Researcher: The target is the archaeal large ribosomal subunit protein uL24: MNSRKPSKQRKKIALATEKEILKMMKVRLSEKLREKYRTRSVSVRKGDSVKILRGDFAGIEGKIIETDRHNQKVTVEGVTKEKVSGEQMRVPVHVSNVEMTTMDTGDRWRSDKFKQKTETPEPSTTEEVK

The starting nanobody, numbered sequentially, is: QVQLQESGGGLVQPGGSLRLSCAASGLTDLINSMGWFRQAPGKEREFVAMIRWDDDSTDYADSVKGRFTISRDNGKNTVYLQMDSLKPEDTAVYYCAAEVPEYISPYSLEMKLSWGQGTQVTVSS

Predicted starting complex, target first:
Amino acid sequence: MNSRKPSKQRKKIALATEKEILKMMKVRLSEKLREKYRTRSVSVRKGDSVKILRGDFAGIEGKIIETDRHNQKVTVEGVTKEKVSGEQMRVPVHVSNVEMTTMDTGDRWRSDKFKQKTETPEPSTTEEVK
Amino acid sequence: QVQLQESGGGLVQPGGSLRLSCAASGLTDLINSMGWFRQAPGKEREFVAMIRWDDDSTDYADSVKGRFTISRDNGKNTVYLQMDSLKPEDTAVYYCAAEVPEYISPYSLEMKLSWGQGTQVTVSS
Repeated sequence: MNSRKPSKQRKKIALATEKEILKMMKVRLSEKLREKYRTRSVSVRKGDSVKILRGDFAGIEGKIIETDRHNQKVTVEGVTKEKVSGEQMRVPVHVSNVEMTTMDTGDRWRSDKFKQKTETPEPSTTEEVK
Repeated sequence: QVQLQESGGGLVQPGGSLRLSCAASGLTDLINSMGWFRQAPGKEREFVAMIRWDDDSTDYADSVKGRFTISRDNGKNTVYLQMDSLKPEDTAVYYCAAEVPEYISPYSLEMKLSWGQGTQVTVSS
């Protein structure tokens, strides 16, 4: 997909973060989610529900089990194939081939980064830092 | 963005009850879930409970299941934590949090937690 469509002055500021965005595990949002959040993609995490858009597994919907940032792939519940031995093996799918259908919250609420003893929570009602 | 205001903390005897409230204001239409963490002195902050906005489904830490109940007010963006059968081990600062979007560029977002200031709960005989 060609994303070179220019935007206004804000394009210059956004270019400083473009390399970081390209490294993120981005998936497109379903039509319903695009309407709610007014944007086209989101960083995907373990536990989010996705639908496979193309390939041998097109149409399967399931939760993300693991992510592979290096290869930009995810494994999804129900996306498996049978090995010669008869054993089921999960088949990684590239993030460009999936669509987010439900943003699961469980992983965010149980993230290890919120368990740190030495950090105090930031105040969120006044001068919040991004 | 979203601002969170907790209330309802205090001192209570073991076996007693308290009800915490958290009111959300600002861009509350974008909330995906809300819930509570707690942090006792000298300990890591830990998850307590959360409720999802789309279907009101809930999740609880094992340590509070059966004693704590999270709920929300449909007419207002307020969540409640009903804490029953309180124990001295429940003594902590309780923080409300809301899962909201952070827009990274005009075309994408990442979900994050926004935090309240916290309210002290003390369970002491």

Modeller: All structures and binding effects here are computational predictions, not measurements.

Researcher: Do the substitutions D59N, P101F and E110G together make this a better binder?

Modeller: No, a far worse one is predicted, with no reliable pose. Binder D59 and E110 originally form salt bridges with target R110 and R45, while P101 rests against target Y37. Removing both charges could hurt, but no substitution can be singled out.

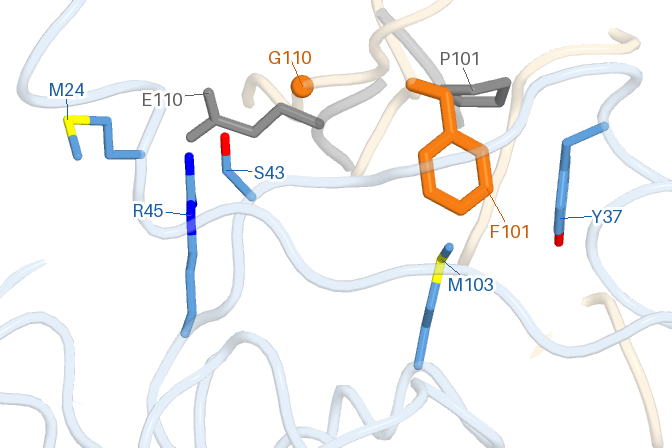
P101F and E110G near target Y37 and R45, with old side chains gray, new ones orange and target residues blue. Dashes in these pictures mark polar contacts in a single prediction; the text follows the consensus of the predictions, so the two can differ.

Researcher: If the binder carried E99D, would binding get stronger?

Modeller: No, predicted binding stays about the same. The shorter CDR3 side chain loses contact with target T105 but keeps its salt bridge to target R108, so either acid seems adequate. The starting design remains the template.

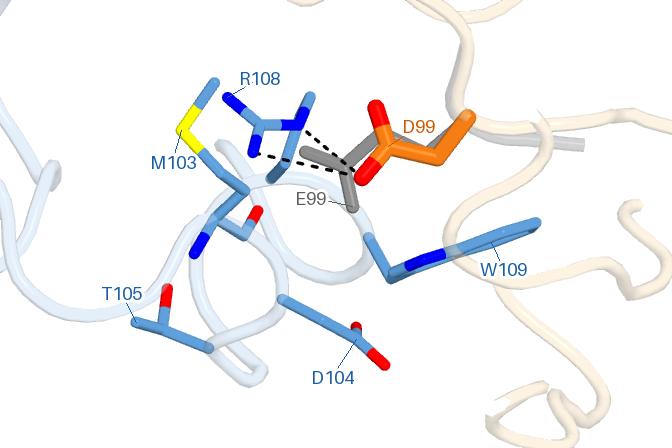
E99D with target T105 and R108.

Researcher: Say whether Y107D raises binding.

Modeller: It does in the prediction, and this candidate becomes the template. The CDR3 backbone keeps its hydrogen bonds to target T39, R40 and S41. Where tyrosine merely lies against target R40, aspartate forms a salt bridge, plausibly explaining the gain.

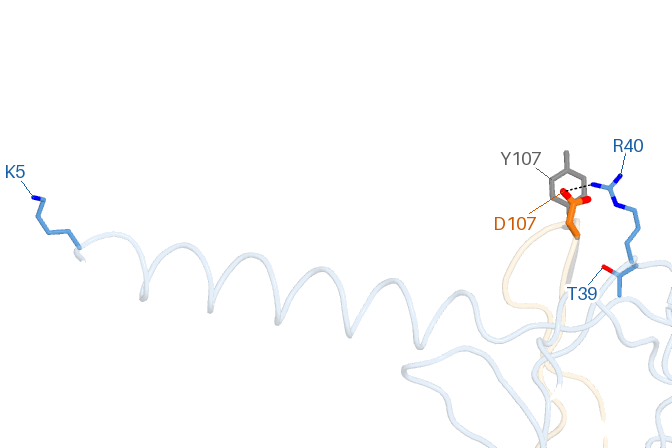
Y107D with target T39 and R40.

Researcher: My colleague thinks M111I binds more poorly than the template. Is that so?

Modeller: Yes, the prediction agrees. Both CDR3 side chains touch target M103, but isoleucine also meets target R108, and the backbone hydrogen bond switches to that residue from target R45. Binder I31 loses its bond to target K36. Flexible methionine may fit better than a branched side chain.

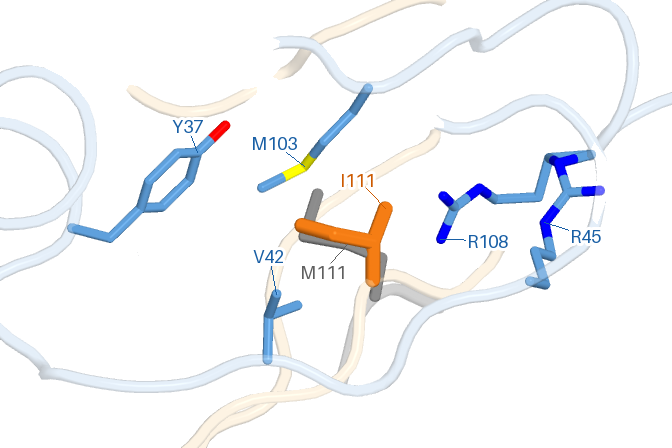
M111I with target R45, M103 and R108.

Researcher: After G35K, how well does the nanobody bind?

Modeller: Probably far less well, as no dependable pose emerges. Binder G35, in CDR1, only grazes target W109. A long, charged lysine likely has no room beside that ring.

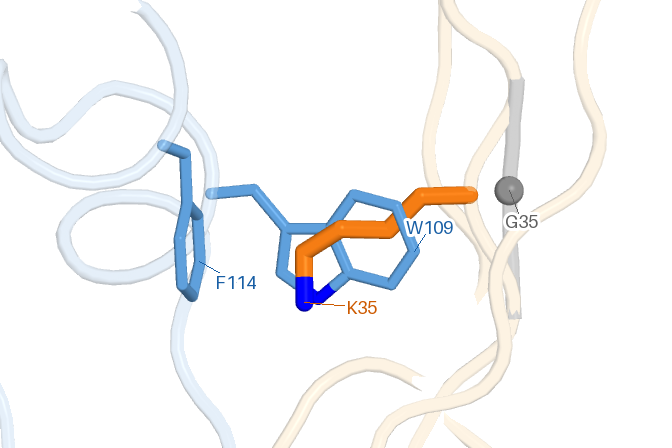
G35K laid onto the earlier design's pose, with target W109 and F114.

Researcher: Does M34V make it a better binder?

Modeller: No, it is predicted to be no different. Methionine and valine both make only glancing contact with target W109, so this CDR1 side chain seems to contribute little directly.

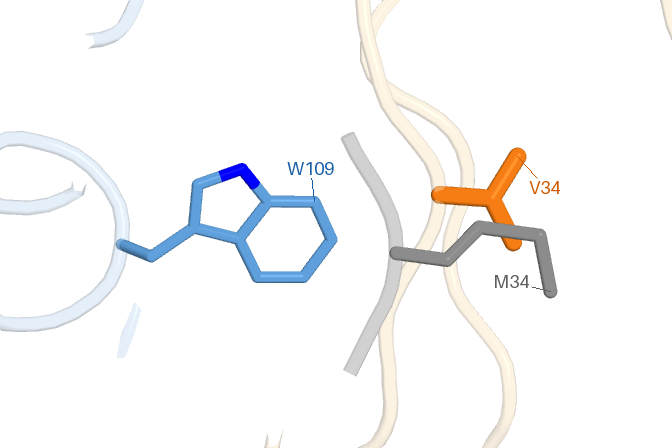
M34V with target W109.

Researcher: With R52F, would binding get stronger?

Modeller: No, it is expected to weaken greatly, and the complex cannot be placed with confidence. Binder R52, in CDR2, forms a salt bridge with target D104. Phenylalanine offers that acid neither a charge nor a hydrogen bond, a likely reason for the loss.

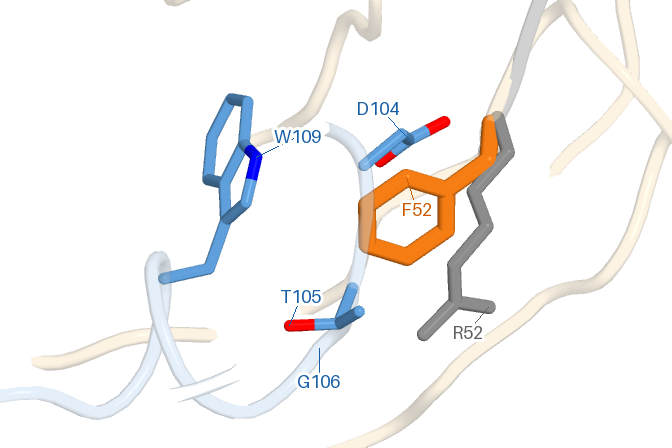
R52F laid onto the earlier design's pose, with target D104 and T105.

Researcher: Say whether Y103V raises binding.

Modeller: It doesn't; predicted binding falls sharply, leaving no credible pose. This CDR3 tyrosine hydrogen-bonds to the backbone of target Y37 and leans on target T39. Valine lacks both the hydroxyl and the reach, and either could matter.

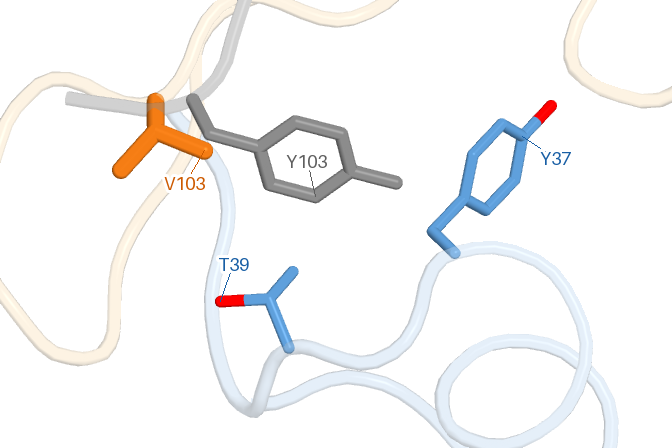
Y103V with target Y37 and T39.

Researcher: Is my colleague right that S33I binds more poorly than the template?

Modeller: No, computed binding is comparable. In CDR1, serine touches and hydrogen-bonds to target W109. Isoleucine gives up the bond but sits against both target W109 and T105, perhaps an even trade. The template keeps serine.

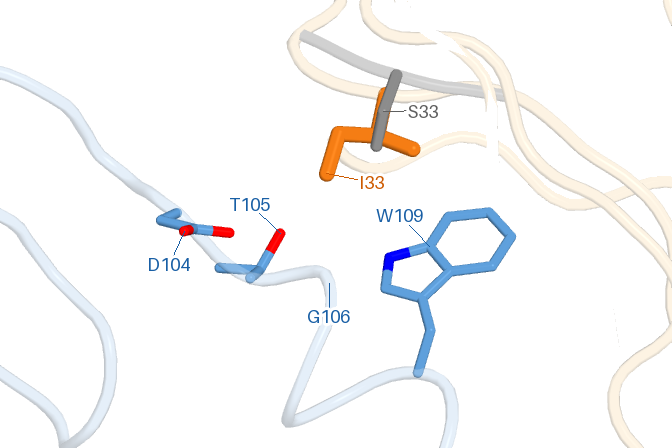
S33I with target T105 and W109.

Researcher: How well does it bind after P101N?

Modeller: Probably far less well, with no trustworthy pose. Binder P101 lies against the ring of target Y37 and restricts the CDR3 backbone. Asparagine is polar and more flexible, so it may sacrifice both contact and loop shape.

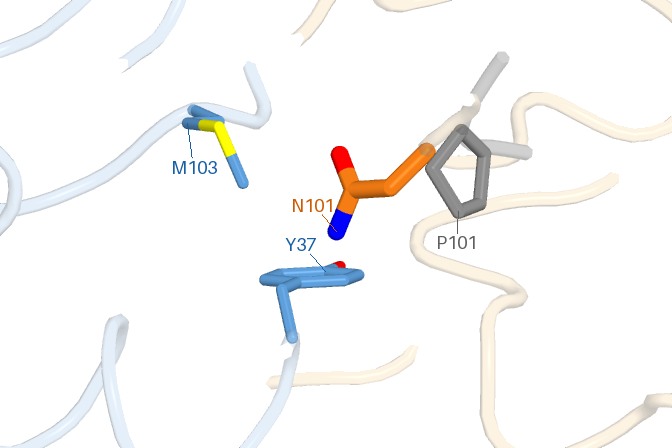
P101N laid onto the earlier design's pose, with target Y37 and M103.

Researcher: Does P101E make a better binder?

Modeller: No, the prediction is far worse, again without a settled pose. Glutamate replaces the nonpolar contact at target Y37 with a charge. Since asparagine also fares badly, as does the candidate containing phenylalanine, losing proline itself is the likeliest common cause.

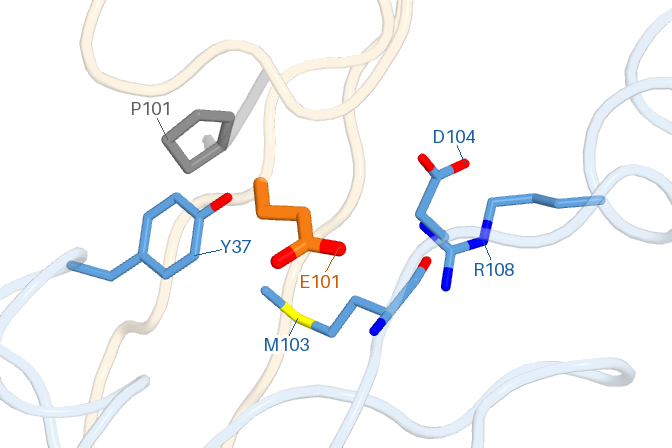
P101E laid onto the earlier design's pose, with target Y37 and M103.

Researcher: If it carried I104F, would binding strengthen?

Modeller: No, it would weaken in the model. Neither residue at this CDR3 position touches the target consistently, so direct contacts don't explain it. Nearby, binder S108 and E110 lose contact with target S41 and S43, while E110 gains a salt bridge to target K113. The effect may be indirect.

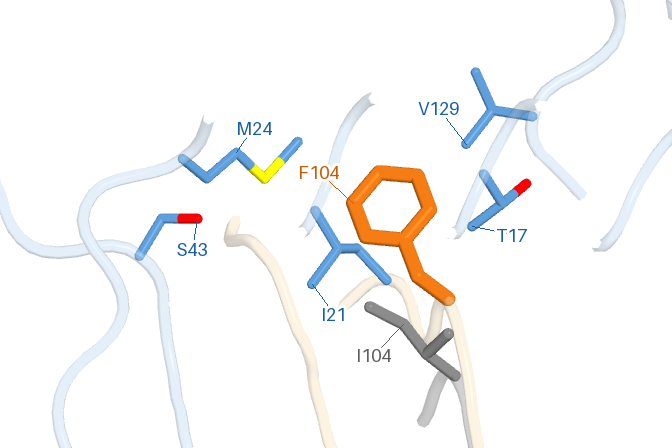
I104F with target I21, M24 and S43.

Researcher: Say whether S108V raises binding.

Modeller: It is predicted to, so valine joins D107 in the template. This CDR3 position keeps its backbone hydrogen bond to target T39 and its contact with target K26, while trading target S41 for M24. Valine's methyl groups probably suit methionine and the hydrocarbon stem of lysine better than serine's hydroxyl does.

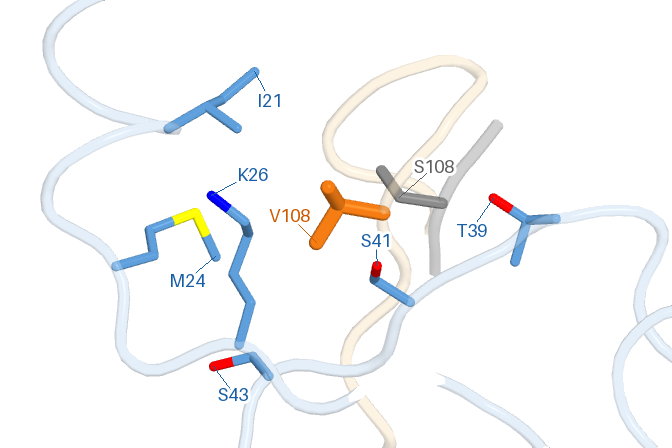
S108V with target M24, K26, T39 and S41.

Researcher: My colleague expects E99D, P106D and L113D together to bind more poorly than the template. Do they?

Modeller: No, predicted binding is stronger, with a shifted pose, and all three CDR3 substitutions enter the template. Binder D99 keeps the salt bridge to target R108 and adds one to target R45. Position 113 exchanges nonpolar contact with target W109 and F114 for a salt bridge to R108 and a hydrogen bond to W109. Position 106 loses its backbone bond to target T39, now just brushing it. Elsewhere, binder D54 pairs with target K36.

Acids plausibly suit this basic surface, but no single substitution earns the credit, and E99D alone makes little predicted difference in the starting design.

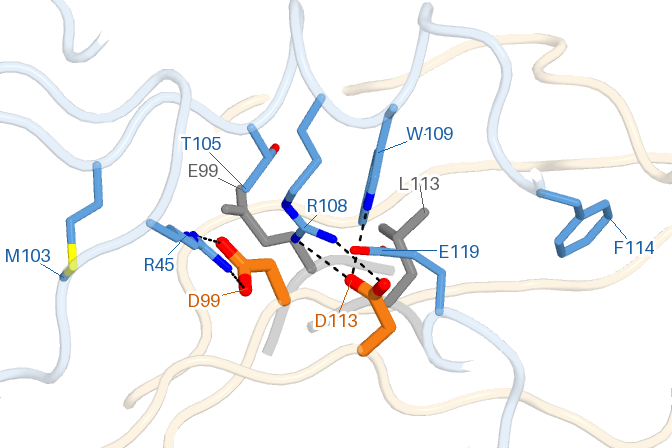
E99D and L113D with target R45, R108, W109 and F114.

Researcher: After D107S, how well does it bind?

Modeller: Probably about as well as before. In the shifted template, binder D107 no longer has its salt bridge to target R40, so the charge may now be dispensable. Serine preserves the backbone bonds to target T39 and S41 and adds one to R40. The template retains aspartate.

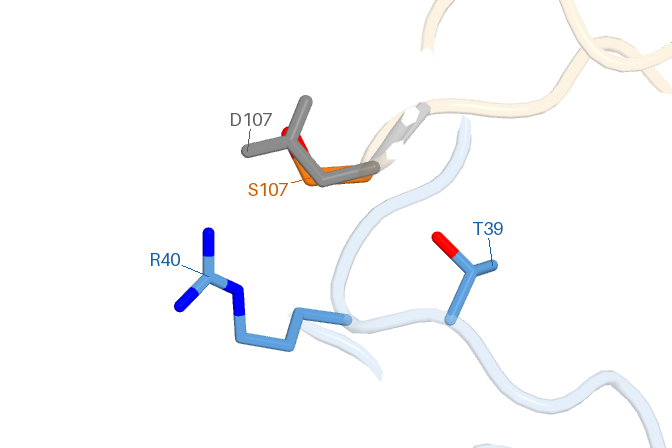
D107S with target T39 and R40.

Researcher: Does M111R make it a better binder?

Modeller: No, it is modelled as far worse, with no convincing pose. Binder M111 now nestles among target Y37, R45 and M103, its backbone bonded to R45. Arginine would bring positive charge into a partly nonpolar site beside another arginine. Together with the isoleucine result, this suggests both shape and chemistry matter.

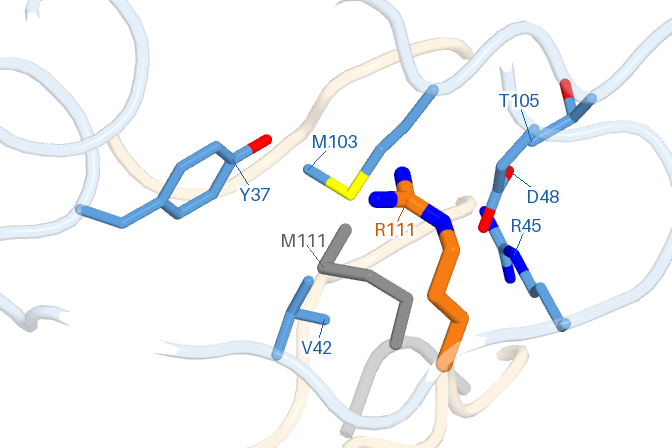
M111R laid onto the earlier design's pose, with target Y37, R45 and M103.

Researcher: Would binding get stronger with D107G?

Modeller: No, it is expected to weaken greatly. The pose moves, the backbone bonds to target T39 and S41 disappear, and glycine only skims S41. Binder D54 and I104 also lose their holds on target K36 and K19. Because serine is tolerated, glycine's flexibility is a likelier cause than the missing charge.

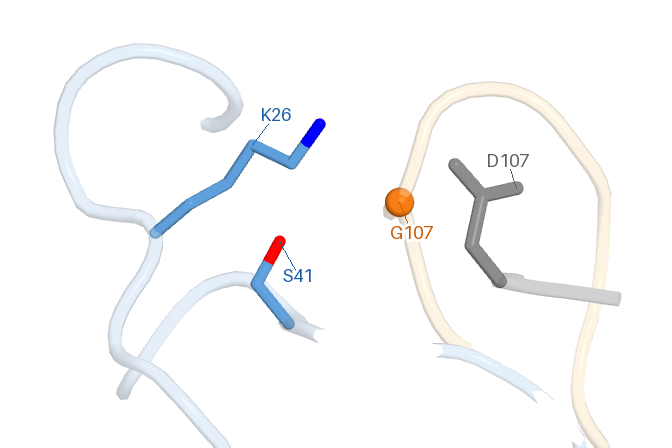
D107G, with the old binder laid onto the new pose, near target K26 and S41.

Researcher: Say whether N32L, D107Y and D113L together raise binding.

Modeller: They don't; predicted binding drops steeply, and no pose is reliable. Leucine cannot make the hydrogen bond from binder N32, in CDR1, to the backbone of target M103. The other substitutions restore starting residues, removing an acid at 107 and the polar links from 113 to target R108 and W109. Their separate effects are unresolved.

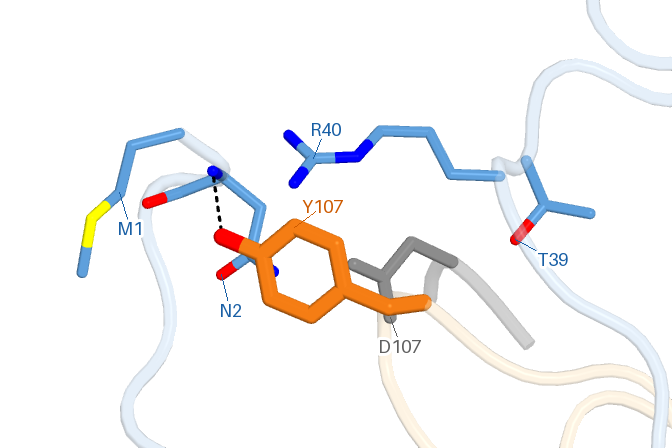
D107Y with target T39 and R40.

Researcher: Which design comes out best, and what does this target want?

Modeller: The best carries E99D, P106D, Y107D, S108V and L113D: QVQLQESGGGLVQPGGSLRLSCAASGLTDLINSMGWFRQAPGKEREFVAMIRWDDDSTDYADSVKGRFTISRDNGKNTVYLQMDSLKPEDTAVYYCAADVPEYISDDVLEMKDSWGQGTQVTVSS

It is predicted to bind far better than the starting design, with moderate confidence in the interface.

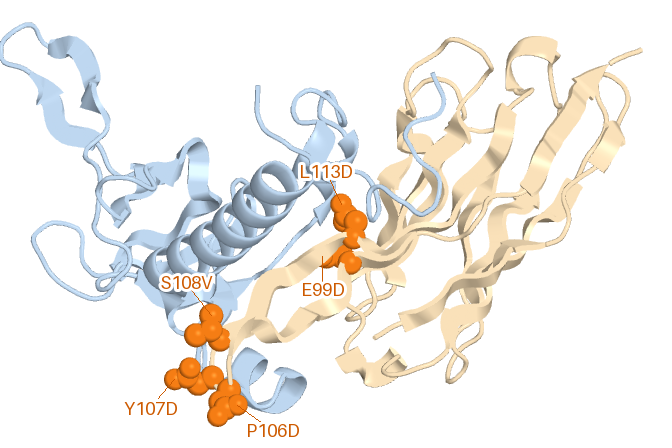
The final complex, with target pale blue, binder pale orange and side chains that differ from the start as orange spheres.

The predictions favor a CDR3 whose backbone, at binder 107 and 109, pairs with the target strand at S41 and S43. Aspartate or serine serves at 107, and a small nonpolar valine at 108. Binder P101 and Y103 hold the region around target Y37, while flexible, uncharged M111 fits against target M103.

They also favor complementary charges: binder R52 opposite target D104, and acids at binder 99 and 113 facing target R108, although those aspartates improve the prediction only as part of a combined change. Binder F37, F47, M50 and A97 give target W109 nonpolar surroundings, and positions 33 and 34 tolerate some variation.

The predictions argue against lysine at binder 35, phenylalanine at 52 or 104, replacing proline at 101, valine at 103, glycine at 107, and isoleucine or arginine at 111.